Interviewer: The target is an HTH hxlR-type domain-containing protein from the TACK group: MIDLSSKLRFLFGKGVIETIFYIAEFKKAGYYELYRQGFVVSRQAFSGILKVLEENGIAERKLIENRPPRVEYSLTGKGKEIAASLKHLNGIV

The starting nanobody, numbered sequentially along its chain, is: QVQLVETGGGLVQPGGSLRLSCTASGFSVSNKVMTWYRQAPGKQRELVAVIGKPDDAPNYTDSVRGRFTISRDNTKNMVYLQMNSLKPEDTAVYYCNVFMSQSWGQGTQVTVSS

In silico complex, binder last:
């Protein structure tokens, strides 16, 4: 049985909502572009956020085969619904 | 009291330029991810530009990239939006804000018309 509070705890982890909102606002964003916004200090912690967002179907990762190759993140349908719900909650509180 | 006051809007012809200013009080802009949004009549408010901390990494939506420049002056506690090569579709009320804040100022009107 999945504990709903565990998923909510992740969403309210440091930098997580900010990362989701940023990707939602820009529709897509690169790894370094996101990291440089300073939502978290640690690169390791920030990479962990992106990994968990991808693993939970909130964000999707796309390899752009340029020189040099680049990774872009965008929100999935589920991720867009989560972002919209979080924005609504943010406007109430 | 936290306040953000936008100035510098006006009427310009297509191809013209304007510099918007945002004066912050009650907090330091250097400690925040700062944004410019705009809202055209009948449209939802949309993000235009962001400037991150501490290294002032800017980003822009595709519709303004290469034409607009966001910057900040930490000593004056101000954020700027330099708008070049203005188009009629840039017509909107422009707002500055802290990223994710729901507290909006009055904004400043930019009208691009021949």

Designer: All structures and binding changes here are computed predictions, not measurements.

Interviewer: How does A57Q, in the binder's CDR2, look for binding?

Designer: Poor; predicted binding deteriorates. Alanine and glutamine both rest against the target's R36, so the longer side chain finds no new partner here. The contacts don't explain the decline, and the starting design remains the parent sequence.

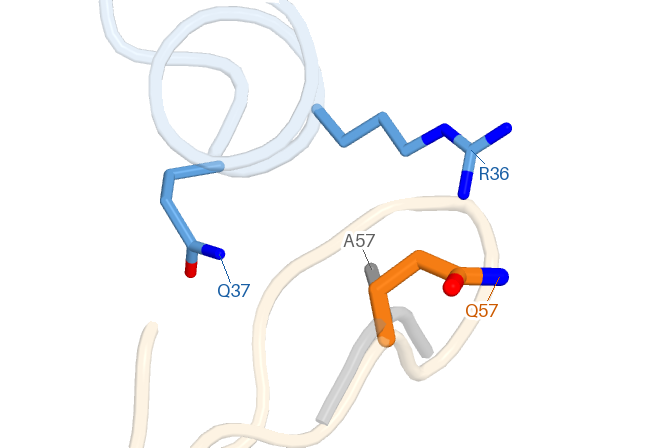
A57Q near target R36 and Q37, with the old side chain gray, the new one orange and target residues blue. Each close-up shows one of several predicted models, with close polar atoms joined by dashes; the text counts only contacts that most of the models share.

Interviewer: Is the CDR3 mutant M100L worse at binding than the parent sequence?

Designer: Yes, it is predicted to be worse. Leucine keeps methionine's contacts with target E18 and F21 but loses the backbone hydrogen bond to N90. Binder N59 also stops packing against target E33, and binder Q102 leaves G91. Unbranched methionine may seat the loop better, and it stays.

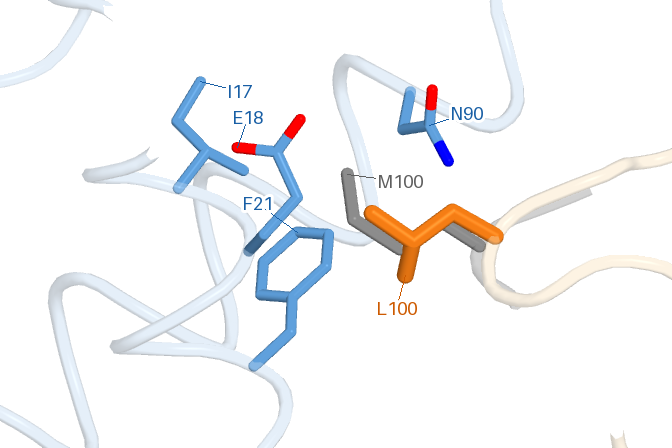
M100L with target I17, E18, F21 and N90.

Interviewer: Is D55R, in CDR2, a neutral change as far as binding goes?

Designer: No, it's predicted to be beneficial, and this mutant becomes the parent sequence. Either side chain only grazes target R36, but binder K53 gains a backbone-to-backbone hydrogen bond with target Q37. The benefit may therefore be indirect, through how the loop sits.

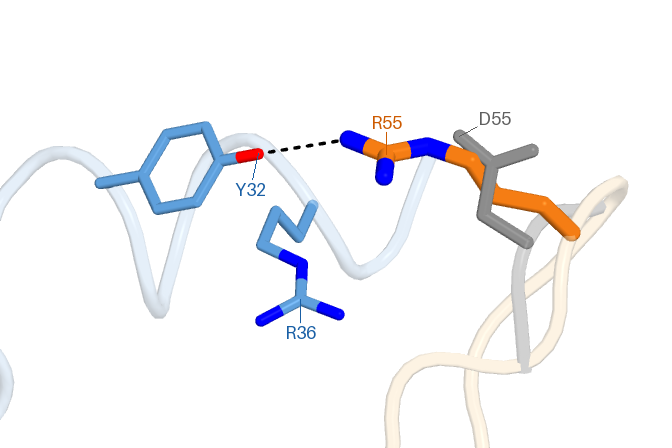
D55R with target Y32 and R36.

Interviewer: How does D56F/N59Y, both in CDR2, look?

Designer: Very poor; predicted binding falls sharply, and the pair is dropped. D56 only brushed target R36, whereas N59 hydrogen-bonded to target Y22 and E33 and lay against F26. Disturbing that network could be costly, but the mutant can't be placed reliably, and neither replacement can be singled out.

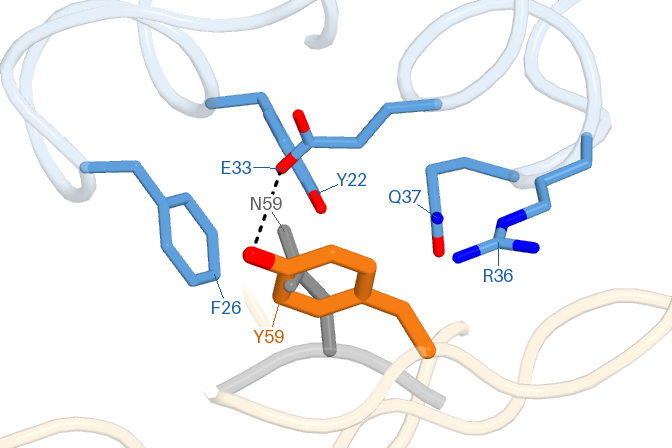
N59Y with target Y22, F26, E33, R36 and Q37.

Interviewer: Is I51S/F99L worse than the parent sequence?

Designer: Yes, far worse in the prediction, with no dependable binding arrangement. In CDR2, I51 hardly reached target Q37, while F99 in CDR3 nestled among target E18, F21, Y22 and F39. That makes F99L the likelier cause, though this pair can't establish it. Neither is kept.

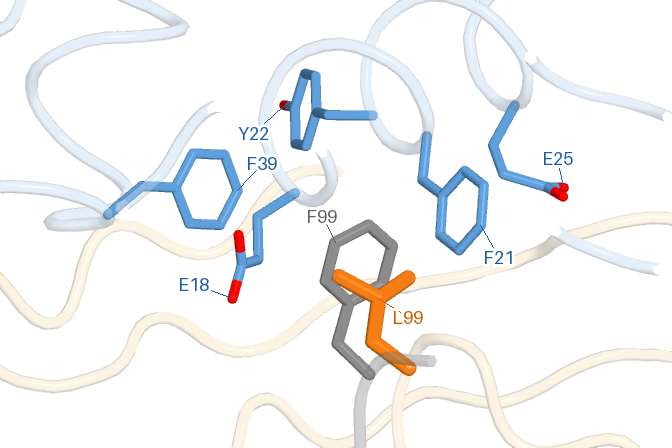
F99L with target E18, F21, Y22, E25 and F39.

Interviewer: Is F99L by itself neutral?

Designer: No, it's predicted to be severely detrimental, so it is enough to cause such a drop without I51S. Again the binder finds no convincing position. Leucine is hydrophobic, but probably can't match a flat phenyl ring against the target's aromatic cluster. F99 stays.

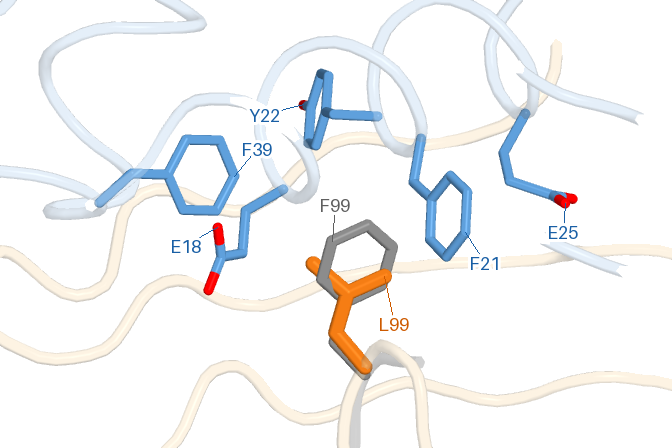
F99L with target E18, F21, Y22, E25 and F39.

Interviewer: How does the CDR2 pair P54I/N59R look?

Designer: Promising: predicted binding improves, giving a new parent sequence. P54 had no lasting contact, whereas isoleucine lies against target Y35, R36 and G38 and, having the backbone NH that proline lacks, is better equipped for its new hydrogen bonding with R36. R59 trades asparagine's hydrogen bonds for a salt bridge with target E33 and a bond to the K28 backbone, while lying along Y22 and F26.

Binder K53 and R55 gain hydrogen bonds to target G38 and R36 respectively, though binder V50 leaves Y22. Either replacement, or both, could supply the benefit.

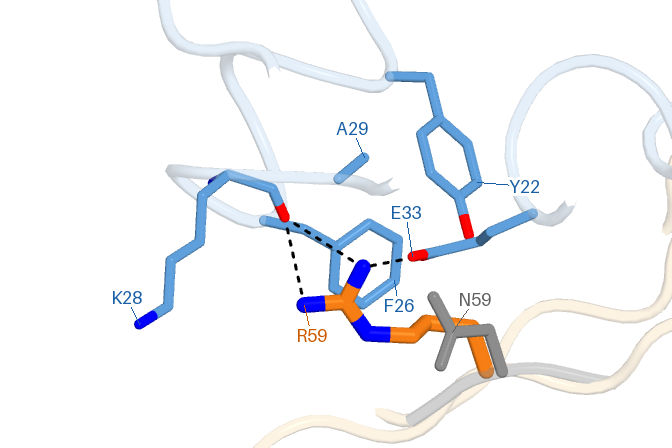
N59R with target Y22, F26, K28, A29 and E33.

Interviewer: Is G52I, in CDR2, worse than the parent sequence?

Designer: Yes, predicted binding is much worse, and the binder's placement becomes uncertain. G52 hydrogen-bonded through its backbone to target Q37. So close an approach may leave no room for a side chain, so glycine is retained.

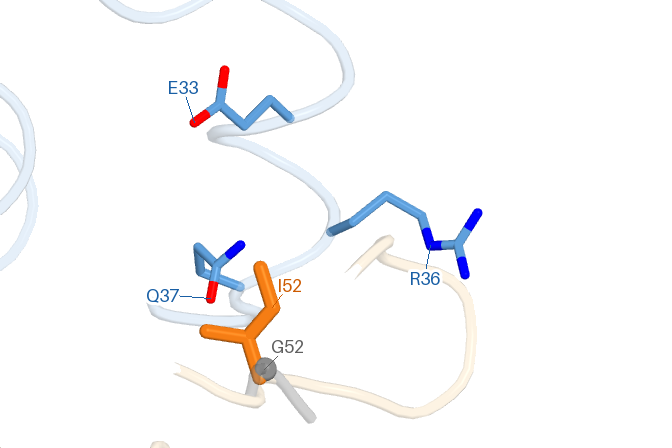
G52I, laid onto the earlier design's pose, with target E33, R36 and Q37.

Interviewer: Is I54L/R59Y neutral?

Designer: No, it's predicted to be strongly detrimental, and is discarded. Leucine keeps isoleucine's packing partners but loses some hydrogen bonding to target R36. Tyrosine bonds to the backbone of target Y32 and E33, but gives up the E33 salt bridge and the contacts with Y22, F26 and K28. Binder D62 gains a salt bridge with target K28, yet binder V33, R55 and A57 lose contacts. Losing arginine's charge plausibly matters, though it isn't isolated.

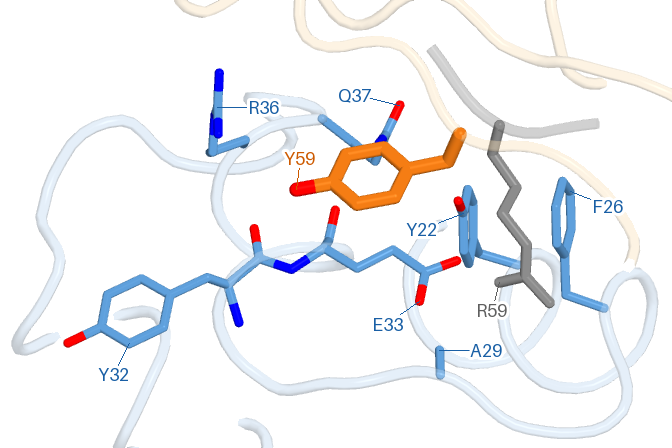
R59Y with target Y22, F26, A29, Y32, E33, R36 and Q37.

Interviewer: How does A57L look?

Designer: Very poor; computed binding drops steeply, so alanine stays. Leucine still meets target R36, but the backbone hydrogen bond that A57 makes to Q37 in this parent sequence disappears. Binder I54 and R55 lose bonds to R36, and I54 leaves Y35. A branched hydrophobe may unsettle the loop on this polar surface.

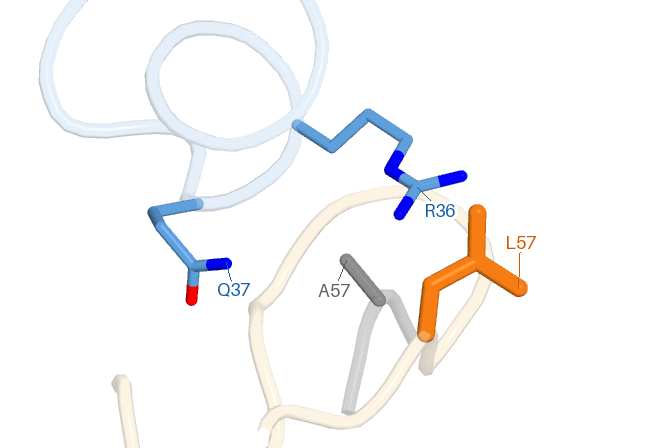
A57L with target R36 and Q37.

Interviewer: Is I51Y/F99Y worse than the parent sequence?

Designer: Yes, far worse by prediction, and neither carries forward. Position 51 still only skims target Q37. Y99 hydrogen-bonds to the backbone of target E18 and Y22 and keeps touching E18 and F39, but no longer packs against F21 or Y22. Binder I54 also loses a bond to R36. The hydroxyl may displace the ring, although I51Y could contribute.

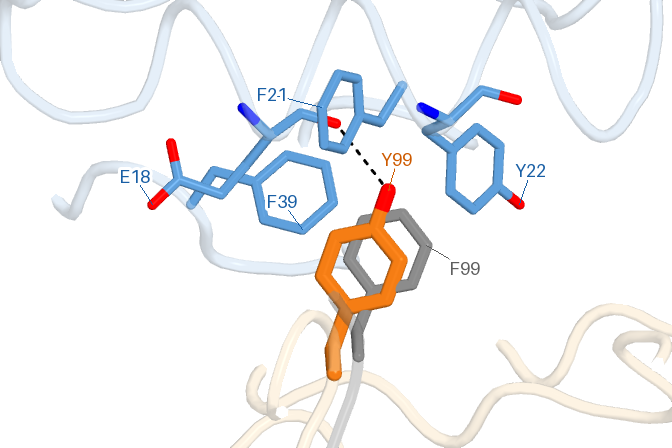
F99Y with target E18, F21, Y22 and F39.

Interviewer: Is I54D/F99K neutral?

Designer: No, it's expected to harm binding greatly, and is set aside. D54 loses isoleucine's hold on target Y35, R36 and G38, while K99 leaves the aromatic cluster and just grazes R36 and Q37. The binder shifts, bringing its framework Q44 to target K87, N90 and G91. Charged side chains seem ill suited to replace this hydrophobic packing, though their effects can't be separated.

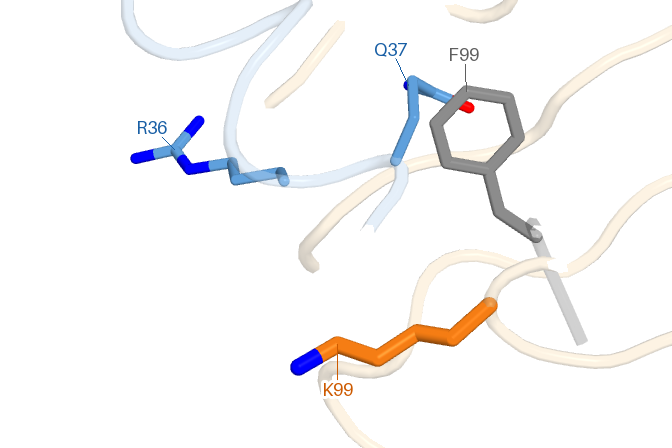
F99K, with the old binder laid onto the new pose, near target R36 and Q37.

Interviewer: How does G52S/F99W look?

Designer: Very poor; modelled binding declines heavily, with no trustworthy placement, and the parent sequence stands. Serine adds a side chain where glycine approached target Q37, and tryptophan enlarges the ring that fitted among F21, Y22 and F39. Either could crowd the interface.

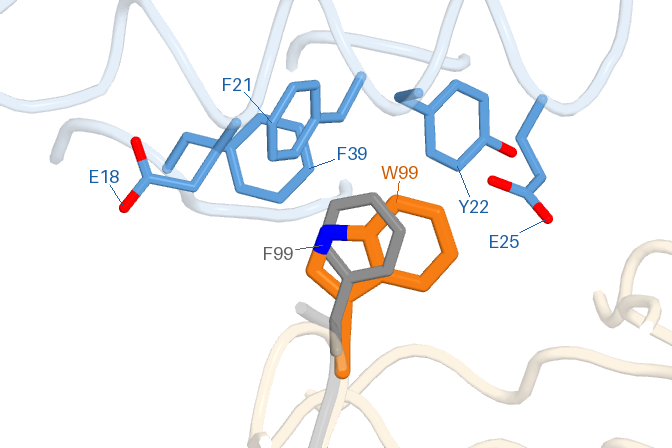
F99W with target E18, F21, Y22, E25 and F39.

Interviewer: Is G52N worse than the parent sequence?

Designer: Yes, it is predicted to be much worse. Asparagine touches target Q37 and bonds to the R36 backbone, but glycine's bond to Q37 is gone. Binder K53 loses its bonds to target Q37 and G38, and I54 leaves Y35. The side chain seems to gain contacts at its neighbors' expense, so G52 remains.

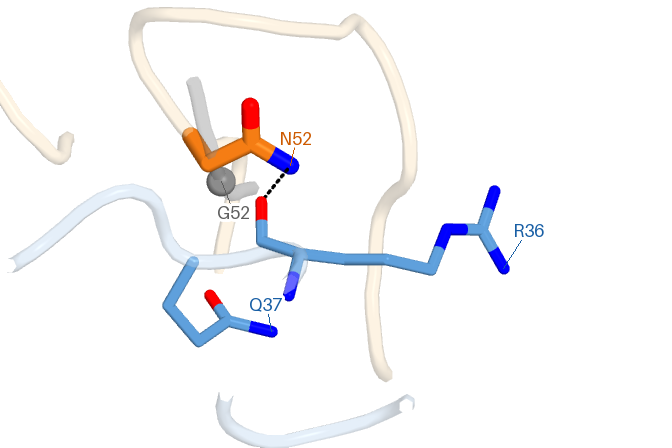
G52N with target R36 and Q37.

Interviewer: Is R59Y/Q102L neutral?

Designer: No, the predicted loss is large, and both are dropped. Y59 touches target F26 and E33 but lacks the salt bridge and the K28 bond. In CDR3, Q102 rested against target N90, which leucine scarcely reaches. Binder Y37 gains a hydrogen bond to target E25, while binder V33, L47 and K53 lose contacts. Every mutant with Y59 has fared badly, but always alongside another replacement.

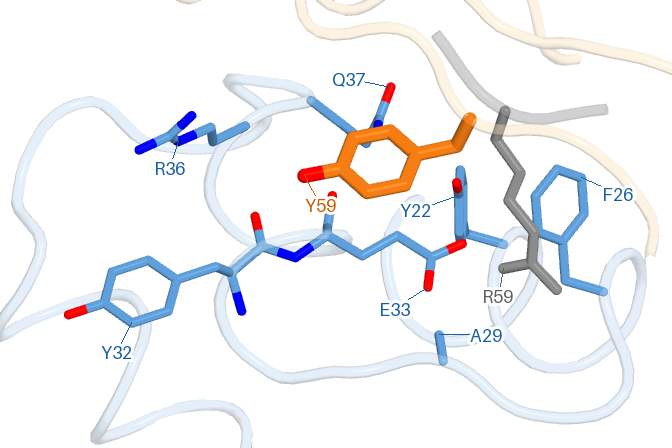
R59Y with target Y22, F26, A29, Y32, E33, R36 and Q37.

Interviewer: How does A57Q/P58T, in CDR2, look?

Designer: Promising: computed binding improves, and this becomes the parent sequence. Q57 now reaches target E33 as well as R36, although alanine's bond to Q37 goes, as does some bonding from binder I54 and R55 to R36. Neither P58 nor T58 holds a steady contact. A57Q was unfavorable in the starting design, so context appears to matter: removing proline may free the loop, or the intervening replacements may accommodate glutamine.

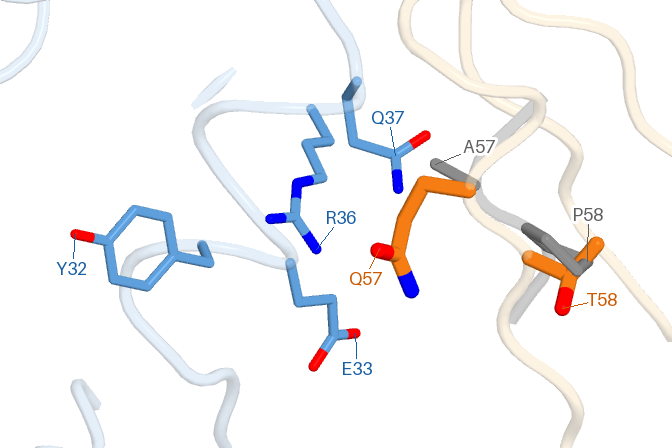
A57Q/P58T with target Y32, E33, R36 and Q37.

Interviewer: Is K53F/Q57R worse than the parent sequence?

Designer: Yes, far worse in the prediction, with no reliable fit, so neither is kept. In CDR2, K53 bonded to the backbone of target R36, Q37 and G38, and Q57 lay against E33 and R36. Phenylalanine may disrupt the former, or arginine may be repelled by R36, but both ideas are speculative.

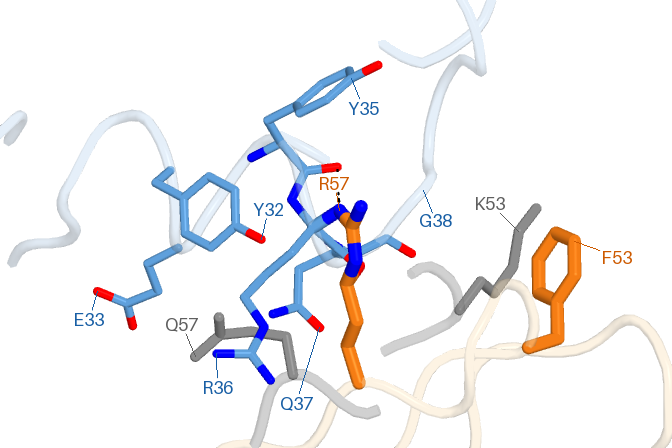
K53F/Q57R with target Y32, E33, Y35, R36, Q37 and G38.

Interviewer: Is I54V/Q57S neutral?

Designer: No, it's predicted to be highly detrimental, and the parent sequence is unchanged. Both shorter side chains still touch target R36, but valine loses Y35 and G38, and serine loses E33. Binder K53 also loses its backbone bond to R36. Reach probably matters at one or both positions.

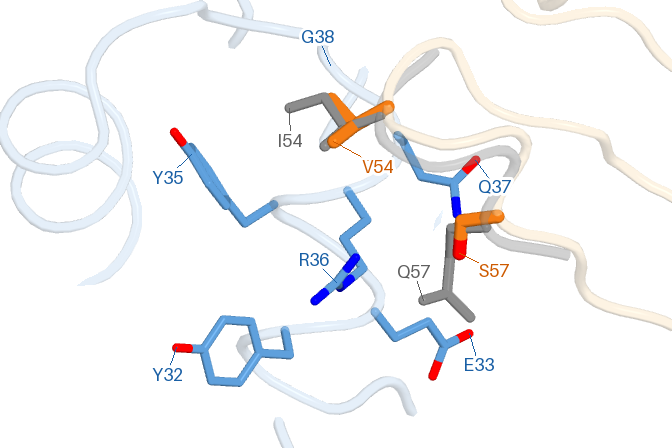
I54V/Q57S with target Y32, E33, Y35, R36, Q37 and G38.

Interviewer: Which design is best overall?

Designer: The one carrying P54I/D55R/A57Q/P58T/N59R, which has a confidently modelled interface and is predicted to bind far better than the start: QVQLVETGGGLVQPGGSLRLSCTASGFSVSNKVMTWYRQAPGKQRELVAVIGKIRDQTRYTDSVRGRFTISRDNTKNMVYLQMNSLKPEDTAVYYCNVFMSQSWGQGTQVTVSS

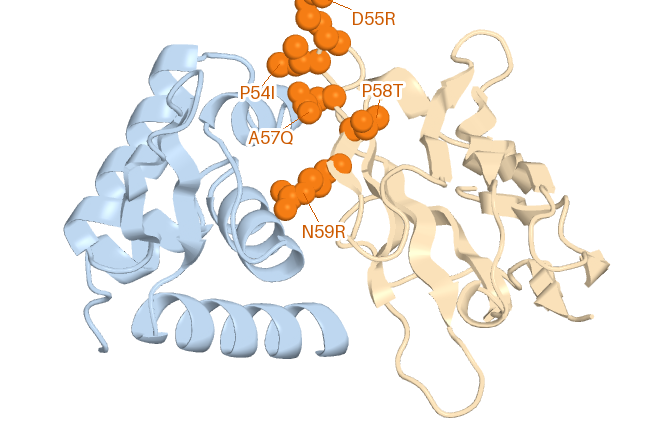
The whole final complex, with the target pale blue, the binder pale orange and side chains that differ from the start as orange spheres.

Interviewer: What does this target want from a binder?

Designer: In CDR3, the predictions favor F99 against target F21, Y22 and F39, with M100 beside it and Q102 near target N90. Binder V33, L47 and V50 add hydrophobic contact around target F39 and F26.

In CDR2, they favor a close backbone approach to target residues 36 to 38: glycine at 52, lysine at 53 and isoleucine at 54, with arginine preferred over aspartate at 55. Long, positive R59 suits target E33 and the nearby aromatic rings, and polar Q57 is favored in the company of T58. The support for positions 53, 54, 58, 59 and 102 comes only from paired replacements.

The predictions argue against adding a side chain at 52 or putting leucine at 57, 99 or 100. Less directly, they also disfavor tyrosine at 59 and a larger, polar or charged side chain at 99.